# Shaping a nanobody against dihydroneopterin aldolase

The target is 7,8-dihydroneopterin aldolase, a folate biosynthesis enzyme, from Bacillaceae. The site pairs a helical stretch with a proline-containing loop.

Target: MDKIHVKGMKFYGYHGLYPEENKLGQRYIVHLTIETDLSKAGKTDHMDNSIDYGRIYEVTKEIVEGRARKLVEALAEDIASQLFHAFPTINGINVEIEKPEAPIPGQFDAVGVEIYRENPL

Starting nanobody: QVQLVETGGGLVQPGGSLKLSCAASGSNIRFYFMGWYRQAPGKQRELVATMNNIGGTYSEDSVKGRFTISRDNAKNTVYLQMNSLKPEDTAVYYCNAFPGAFGEERYWGQGTQVTVSS

This is the structural model for those sequences.
Amino acid sequence: MDKIHVKGMKFYGYHGLYPEENKLGQRYIVHLTIETDLSKAGKTDHMDNSIDYGRIYEVTKEIVEGRARKLVEALAEDIASQLFHAFPTINGINVEIEKPEAPIPGQFDAVGVEIYRENPL
Amino acid sequence: QVQLVETGGGLVQPGGSLKLSCAASGSNIRFYFMGWYRQAPGKQRELVATMNNIGGTYSEDSVKGRFTISRDNAKNTVYLQMNSLKPEDTAVYYCNAFPGAFGEERYWGQGTQVTVSS
């Protein structure tokens, strides 16, 4: 399956279970791999047959910087769901969300989640 | 295993200033959201100010503009600069490090008394 990559989208959000997270916020990094057929866009050289990276970014930004979710899993689900709604031709979406400044004692680059969802229709 | 020791409390007149310090040991504060809570007699402990590990801060409305939280990671120390103090600021001030361990929400210091009185 052909893929569109939108990697390293950086946002500031207030998601979490704890007051410190909801009041202080933190950075979120989102990586998307979108499975869709790119052959028609490639053969016709016409944007109407592809998906605009800028629109993918805007949909993702609206969710991550919108209402706070308690769990990053719910955030990832909402991103996938809204992208399927906005772009019905997407076959599958991989969503990875990183929290590089999560307050966890230890030495690591980030913690986070990664989910894969197929278009429900 | 974070241990927190507050200093700098005392008696001060209304309108005065104090600077509280919270020295941490057992771990580096760069891993934590650091904060100050206070507890007046007969009241529940309440959040005063908190700071994430990249310099973002939050202060409750009752102290906004008067109190400033800061940290010095090299000294492993968190501060609370308190200006324009009022009698209603009288409380025991507790430093904390978020998150805690083993079901504890936070690590707590023992507290330092601040009394604002004529």

Numbering runs sequentially along each chain, without an antibody scheme. All structures and binding outcomes are predicted, not measured. Each mutant is built on the reference, the best design so far, and its swaps carry forward only if it improves on that design.

## CDR2 and the base of CDR3

Problem. Binder Tyr58, in CDR2, rests against target Lys23. Would adopting Y58Q improve predicted binding?

Solution. No, it is a setback. No reliable pose emerges; glutamine may lack the broad face that a ring offers lysine's hydrocarbon stem.

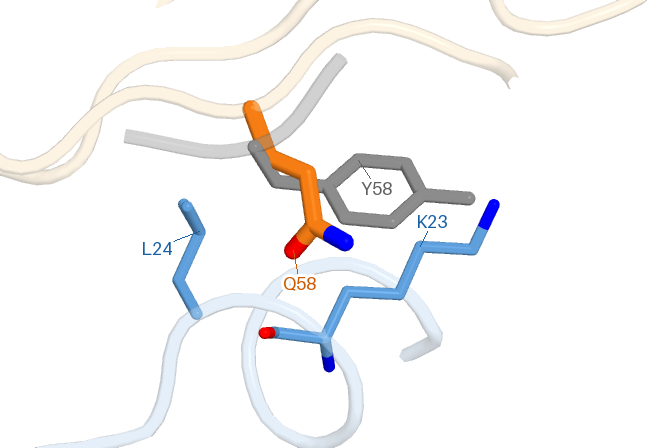
Y58Q near target Lys23 and Leu24, with the old side chain gray, the new one orange and target residues blue. Only one of the repeated predictions is pictured each time, with dashes for its possible hydrogen bonds; the text counts only contacts that most of the models share.

Problem. Binder Asn52 (CDR2) hydrogen-bonds to target Tyr12 and touches Leu24, while binder Pro99 (CDR3) meets target Pro103. Does N52T + P99Y improve or worsen modelled binding?

Solution. It worsens it. The pose is uncertain, and the two swaps' effects cannot be separated.

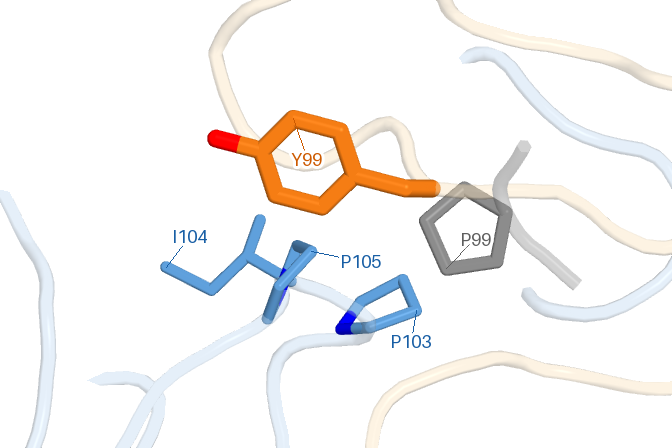
P99Y near target Pro103, Ile104 and Pro105.

Problem. Does P99N, replacing the proline against target Pro103, strengthen the predicted hold?

Solution. Yes, and this mutant becomes the reference. Asn99 keeps the contact and hydrogen-bonds to Pro103's backbone, plausibly helping through a donor that proline lacks. Binder Asn53, Ala101 and Glu104 gain contacts with target Pro103, Ile104 and Tyr18 respectively, though some other contacts go.

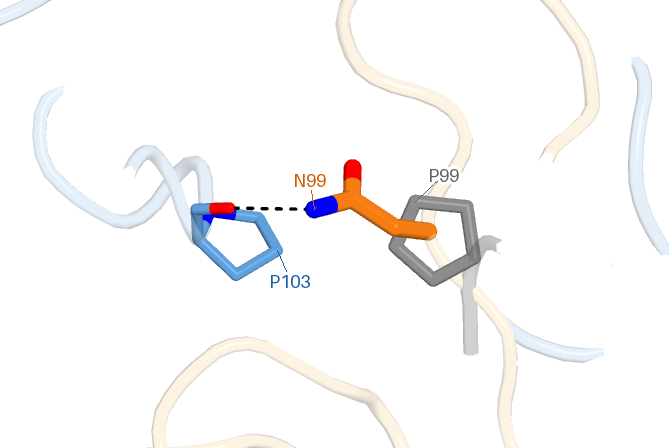
P99N beside target Pro103.

Problem. Binder Asn99 now bonds to target Pro103. Does N99R retain less predicted affinity than the reference?

Solution. Yes, it retains less. Arginine only grazes the target loop, probably being too long to make the same backbone bond.

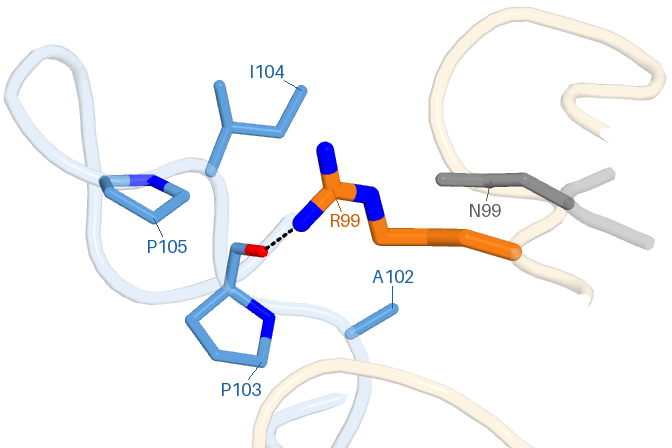
N99R beside target Ala102 through Pro105.

Problem. Binder Tyr58 now lies against target Lys23 and Leu24. Would adopting Y58D improve computed binding?

Solution. No, it is a step back, with no dependable pose. A negative charge near lysine apparently cannot replace the ring's packing.

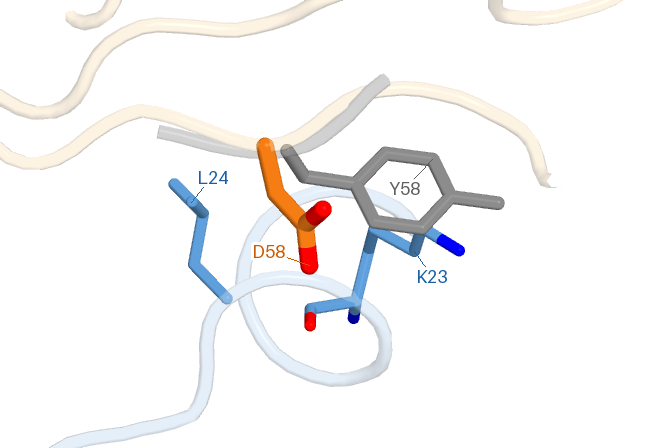
Y58D near target Lys23 and Leu24.

## CDR1 and the middle of CDR3

Problem. Binder Phe31 (CDR1) touches target Pro105, and binder Ala101 (CDR3) touches target Ile104. Does F31Q + A101M improve or worsen predicted binding?

Solution. It worsens it. Met101 still reaches Ile104, but Gln31 finds no lasting partner. Lost ring-on-proline packing may be responsible, though neither swap is tested alone.

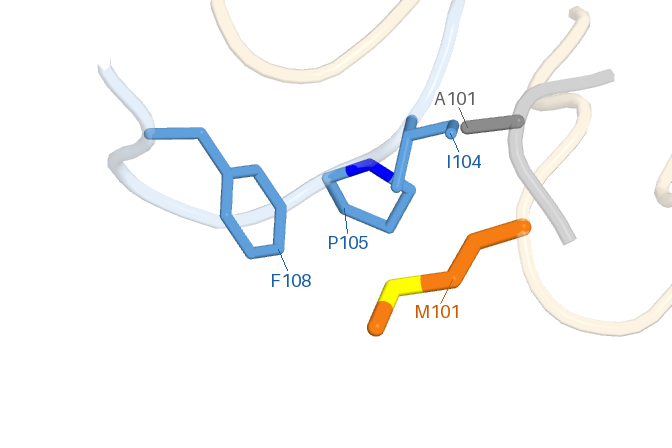
A101M near target Ile104, Pro105 and Phe108.

Problem. In CDR3, Phe102 leans on target Ile104 and Gly103 skims target Tyr18. Does F102I + G103Y strengthen the modelled grip?

Solution. No, it weakens. Neither new residue makes stable contact, and binder Glu104 loses its backbone bond to Tyr18. Losing the ring, glycine's flexibility or both may unsettle the loop.

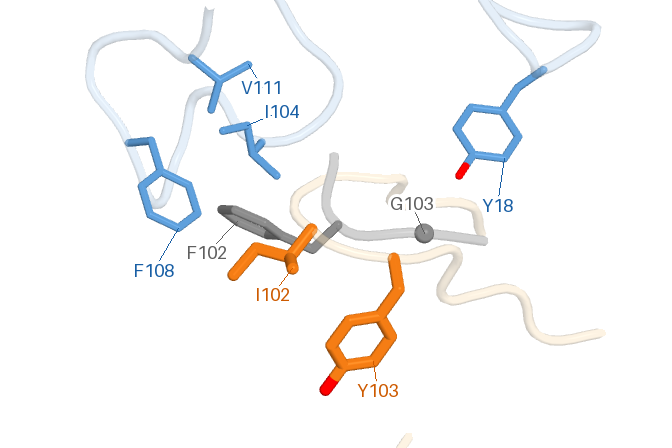
F102I + G103Y near target Tyr18, Ile104, Phe108 and Val111.

## Around the target helix

Problem. Binder Asn52 now only brushes target Leu24. Does N52L retain less predicted affinity than the reference?

Solution. Yes, far less, and no reliable pose emerges. So faint a contact does not explain the loss; asparagine may support CDR2's shape.

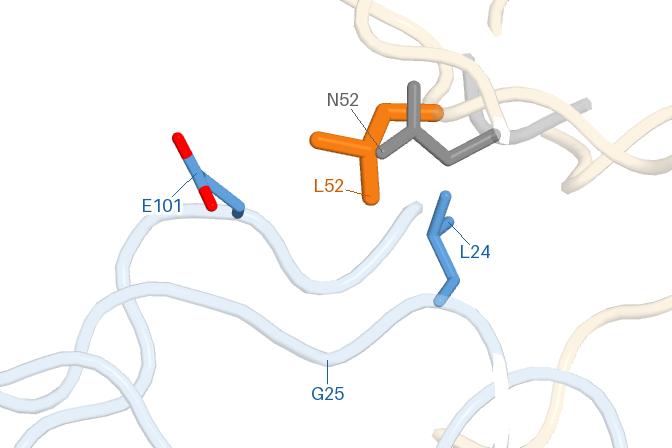
N52L near target Leu24, Gly25 and Glu101.

Problem. Would N52T alone, keeping a small polar residue beside target Leu24, improve predicted binding?

Solution. No, it is a large setback, with an uncertain pose. Polarity seems insufficient, suggesting that asparagine's particular geometry matters.

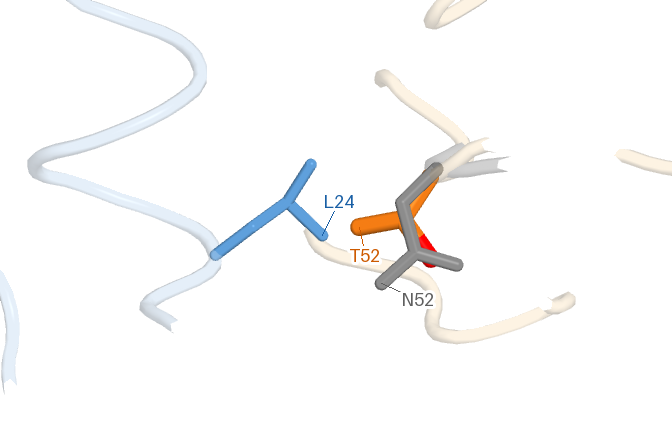
N52T laid onto the reference pose beside target Leu24.

Problem. Binder Phe98, in CDR3, sits against target Tyr18 and Glu20. Does F98Y improve or worsen computed binding?

Solution. It worsens it greatly, leaving no trustworthy pose. The added hydroxyl may lack room or a hydrogen-bond partner.

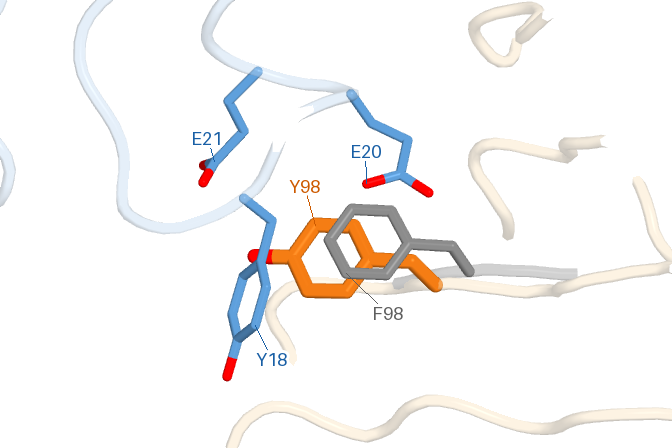
F98Y near target Tyr18, Glu20 and Glu21.

Problem. Binder Tyr58 covers target Lys23 and Leu24. Does Y58I strengthen the predicted hold?

Solution. No, it becomes far weaker, and the pose is unresolved. With amide, acidic and branched hydrophobic replacements all losing, tyrosine's flat ring and reach probably matter.

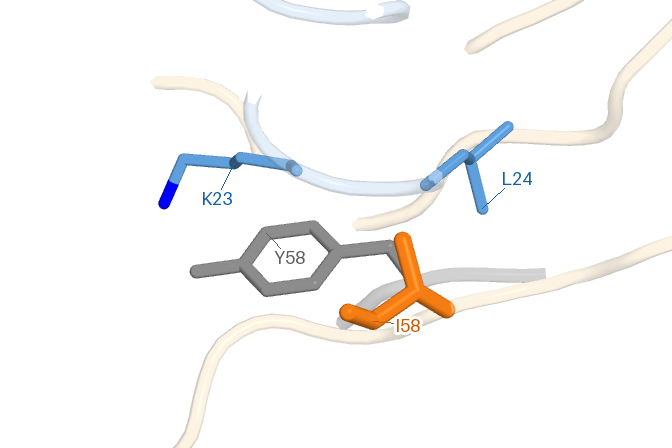
Y58I near target Lys23 and Leu24.

## Along the target's proline loop

Problem. Binder Tyr32, in CDR1, just grazes target Pro103. Does Y32V retain less modelled affinity than the reference?

Solution. Yes, less, without a dependable pose. Its target contact explains little; the ring may brace the binder's own loops.

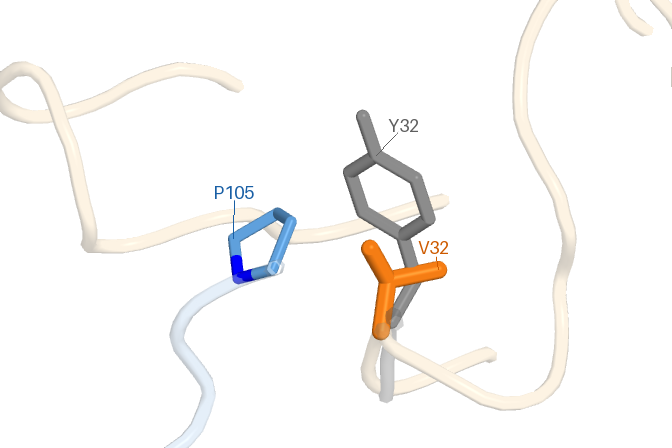
Y32V near target Pro105.

Problem. Binder Asn53, in CDR2, touches target Pro103. Would adopting N53W improve predicted binding?

Solution. Yes, and this mutant becomes the reference. Trp53 spans target Pro103, Ile104 and Pro105, a nonpolar surface likely to suit a broad ring. Binder Leu47 and Phe98 gain contacts with target Lys23 and Pro103 respectively. Binder Asn99 trades its hydrogen bond for packing against target Pro105, so that bond appears dispensable here.

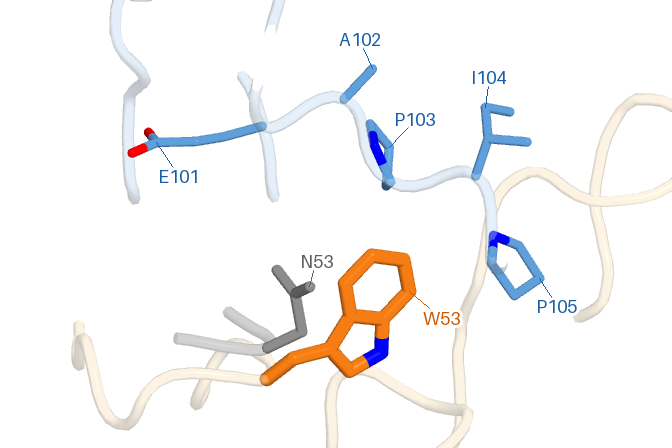
N53W beside target Glu101 through Pro105.

## CDR3 around target Tyr18 and Glu20

Problem. Binder Arg106 forms a salt bridge with target Glu20. Does R106E improve or worsen expected binding?

Solution. It worsens it sharply, and no credible pose remains. Reversing the charge probably turns attraction into repulsion.

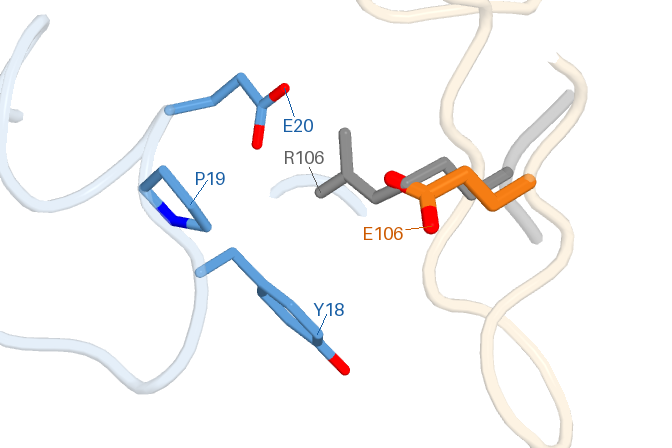
R106E laid onto the reference pose near target Tyr18, Pro19 and Glu20.

Problem. Binder Phe98 contacts target Tyr18, Glu20 and Pro103, while binder Gly100 shares a backbone hydrogen bond with Pro103. Does F98A + G100T strengthen the predicted hold?

Solution. No, it weakens. Ala98 scarcely reaches Glu20. Thr100 meets Tyr18 and hydrogen-bonds to target Glu21, but the backbone bond is gone. These gains apparently cannot offset the losses, though neither swap is isolated.

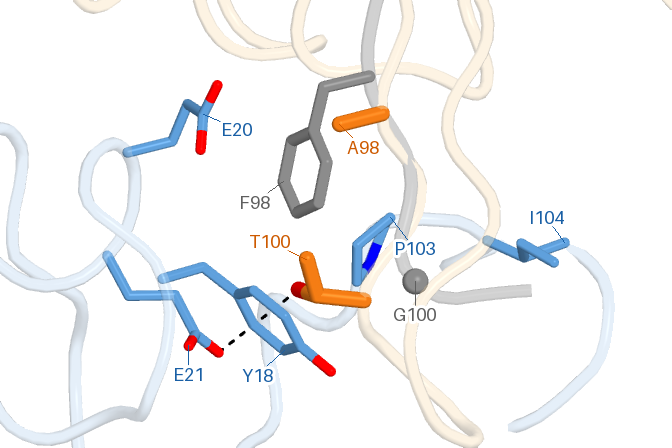
F98A + G100T near target Tyr18, Glu20, Glu21, Pro103 and Ile104.

Problem. Binder Gly100 holds target Pro103 through its backbone. Does G100L retain less computed affinity than the reference?

Solution. Yes, far less. Leu100 keeps that bond and presses against target Tyr18 and Pro103, but binder Gly103 loses its backbone bond to Tyr18. A side chain here may distort CDR3 despite adding contacts.

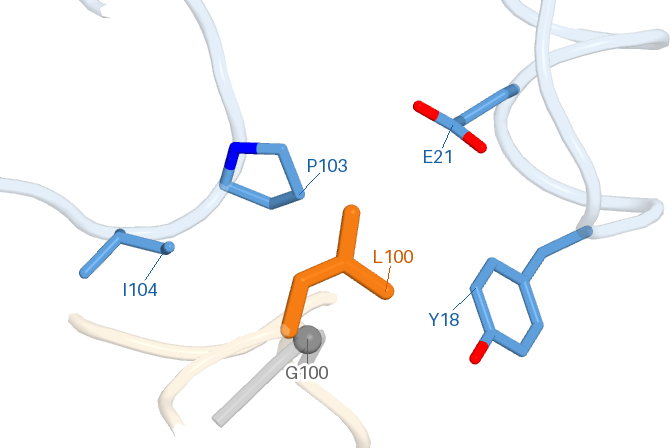
G100L near target Tyr18, Glu21, Pro103 and Ile104.

## The CDR2 turn

Problem. Binder Asn52 still only skims target Leu24. With Trp53 next door, would adopting N52L improve predicted binding?

Solution. No, it is again a large setback with no reliable pose, consistent with a structural role for asparagine.

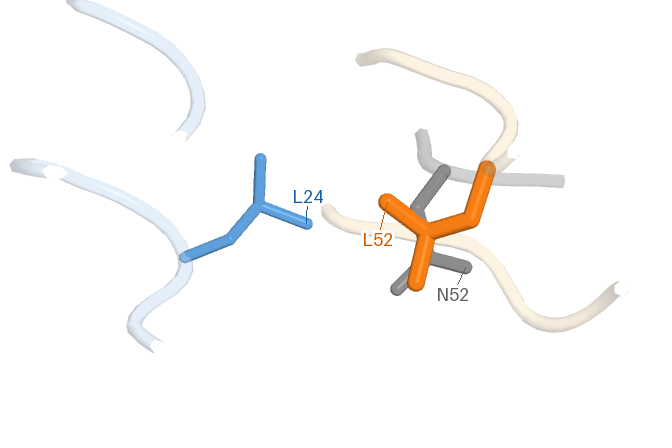
N52L beside target Leu24.

Problem. Binder Trp53 covers target Pro103, Ile104 and Pro105, while binder Ile54 grazes target Glu101. Does W53Y + I54G improve or worsen modelled binding?

Solution. It improves it, and both swaps are kept. Tyr53 covers the same residues, while Gly54 makes no lasting contact. The contacts do not explain the gain; a smaller ring, a freer turn or both may help.

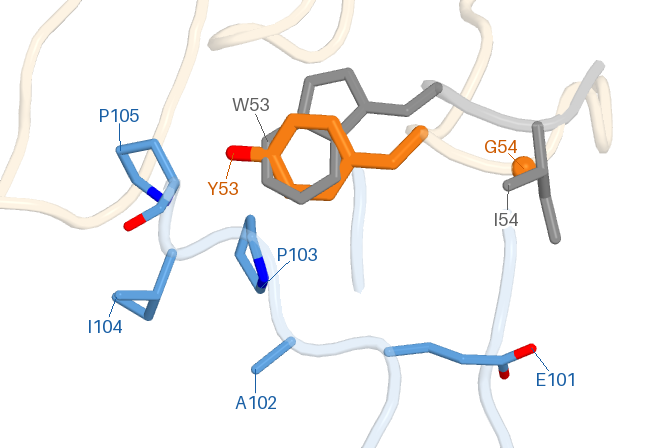
W53Y + I54G beside target Glu101 through Pro105.

## The whole interface

The best design carries N53Y + I54G + P99N. Its predicted binding is far better than the starting nanobody's, with moderate confidence in the modelled interface.

Final nanobody: QVQLVETGGGLVQPGGSLKLSCAASGSNIRFYFMGWYRQAPGKQRELVATMNYGGGTYSEDSVKGRFTISRDNAKNTVYLQMNSLKPEDTAVYYCNAFNGAFGEERYWGQGTQVTVSS

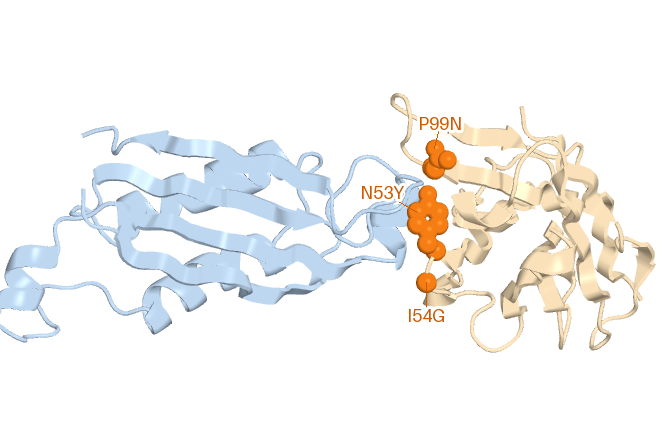
The final complex, with the target pale blue, the binder pale orange and side chains that differ from the start as orange spheres.

Along the target's Pro103 to Pro105 loop, the predictions favor aromatic cover from binder position 53 and probably Phe31, with asparagine at 99 and glycine at 100. Around the target helix, they favor binder Tyr58 against Lys23 and Leu24, binder Phe98 against Tyr18 and Glu20, and the positive charge of binder Arg106 opposite Glu20. Binder Phe33, Tyr37 and Thr50 also meet Glu20 but remain untested.

In the binder, the predictions disfavor reversing the charge at 106, removing the ring at 32 or 58, adding a hydroxyl at 98, and placing arginine at 99 or bulk at 100. They also favor keeping Asn52, however little of the target it touches.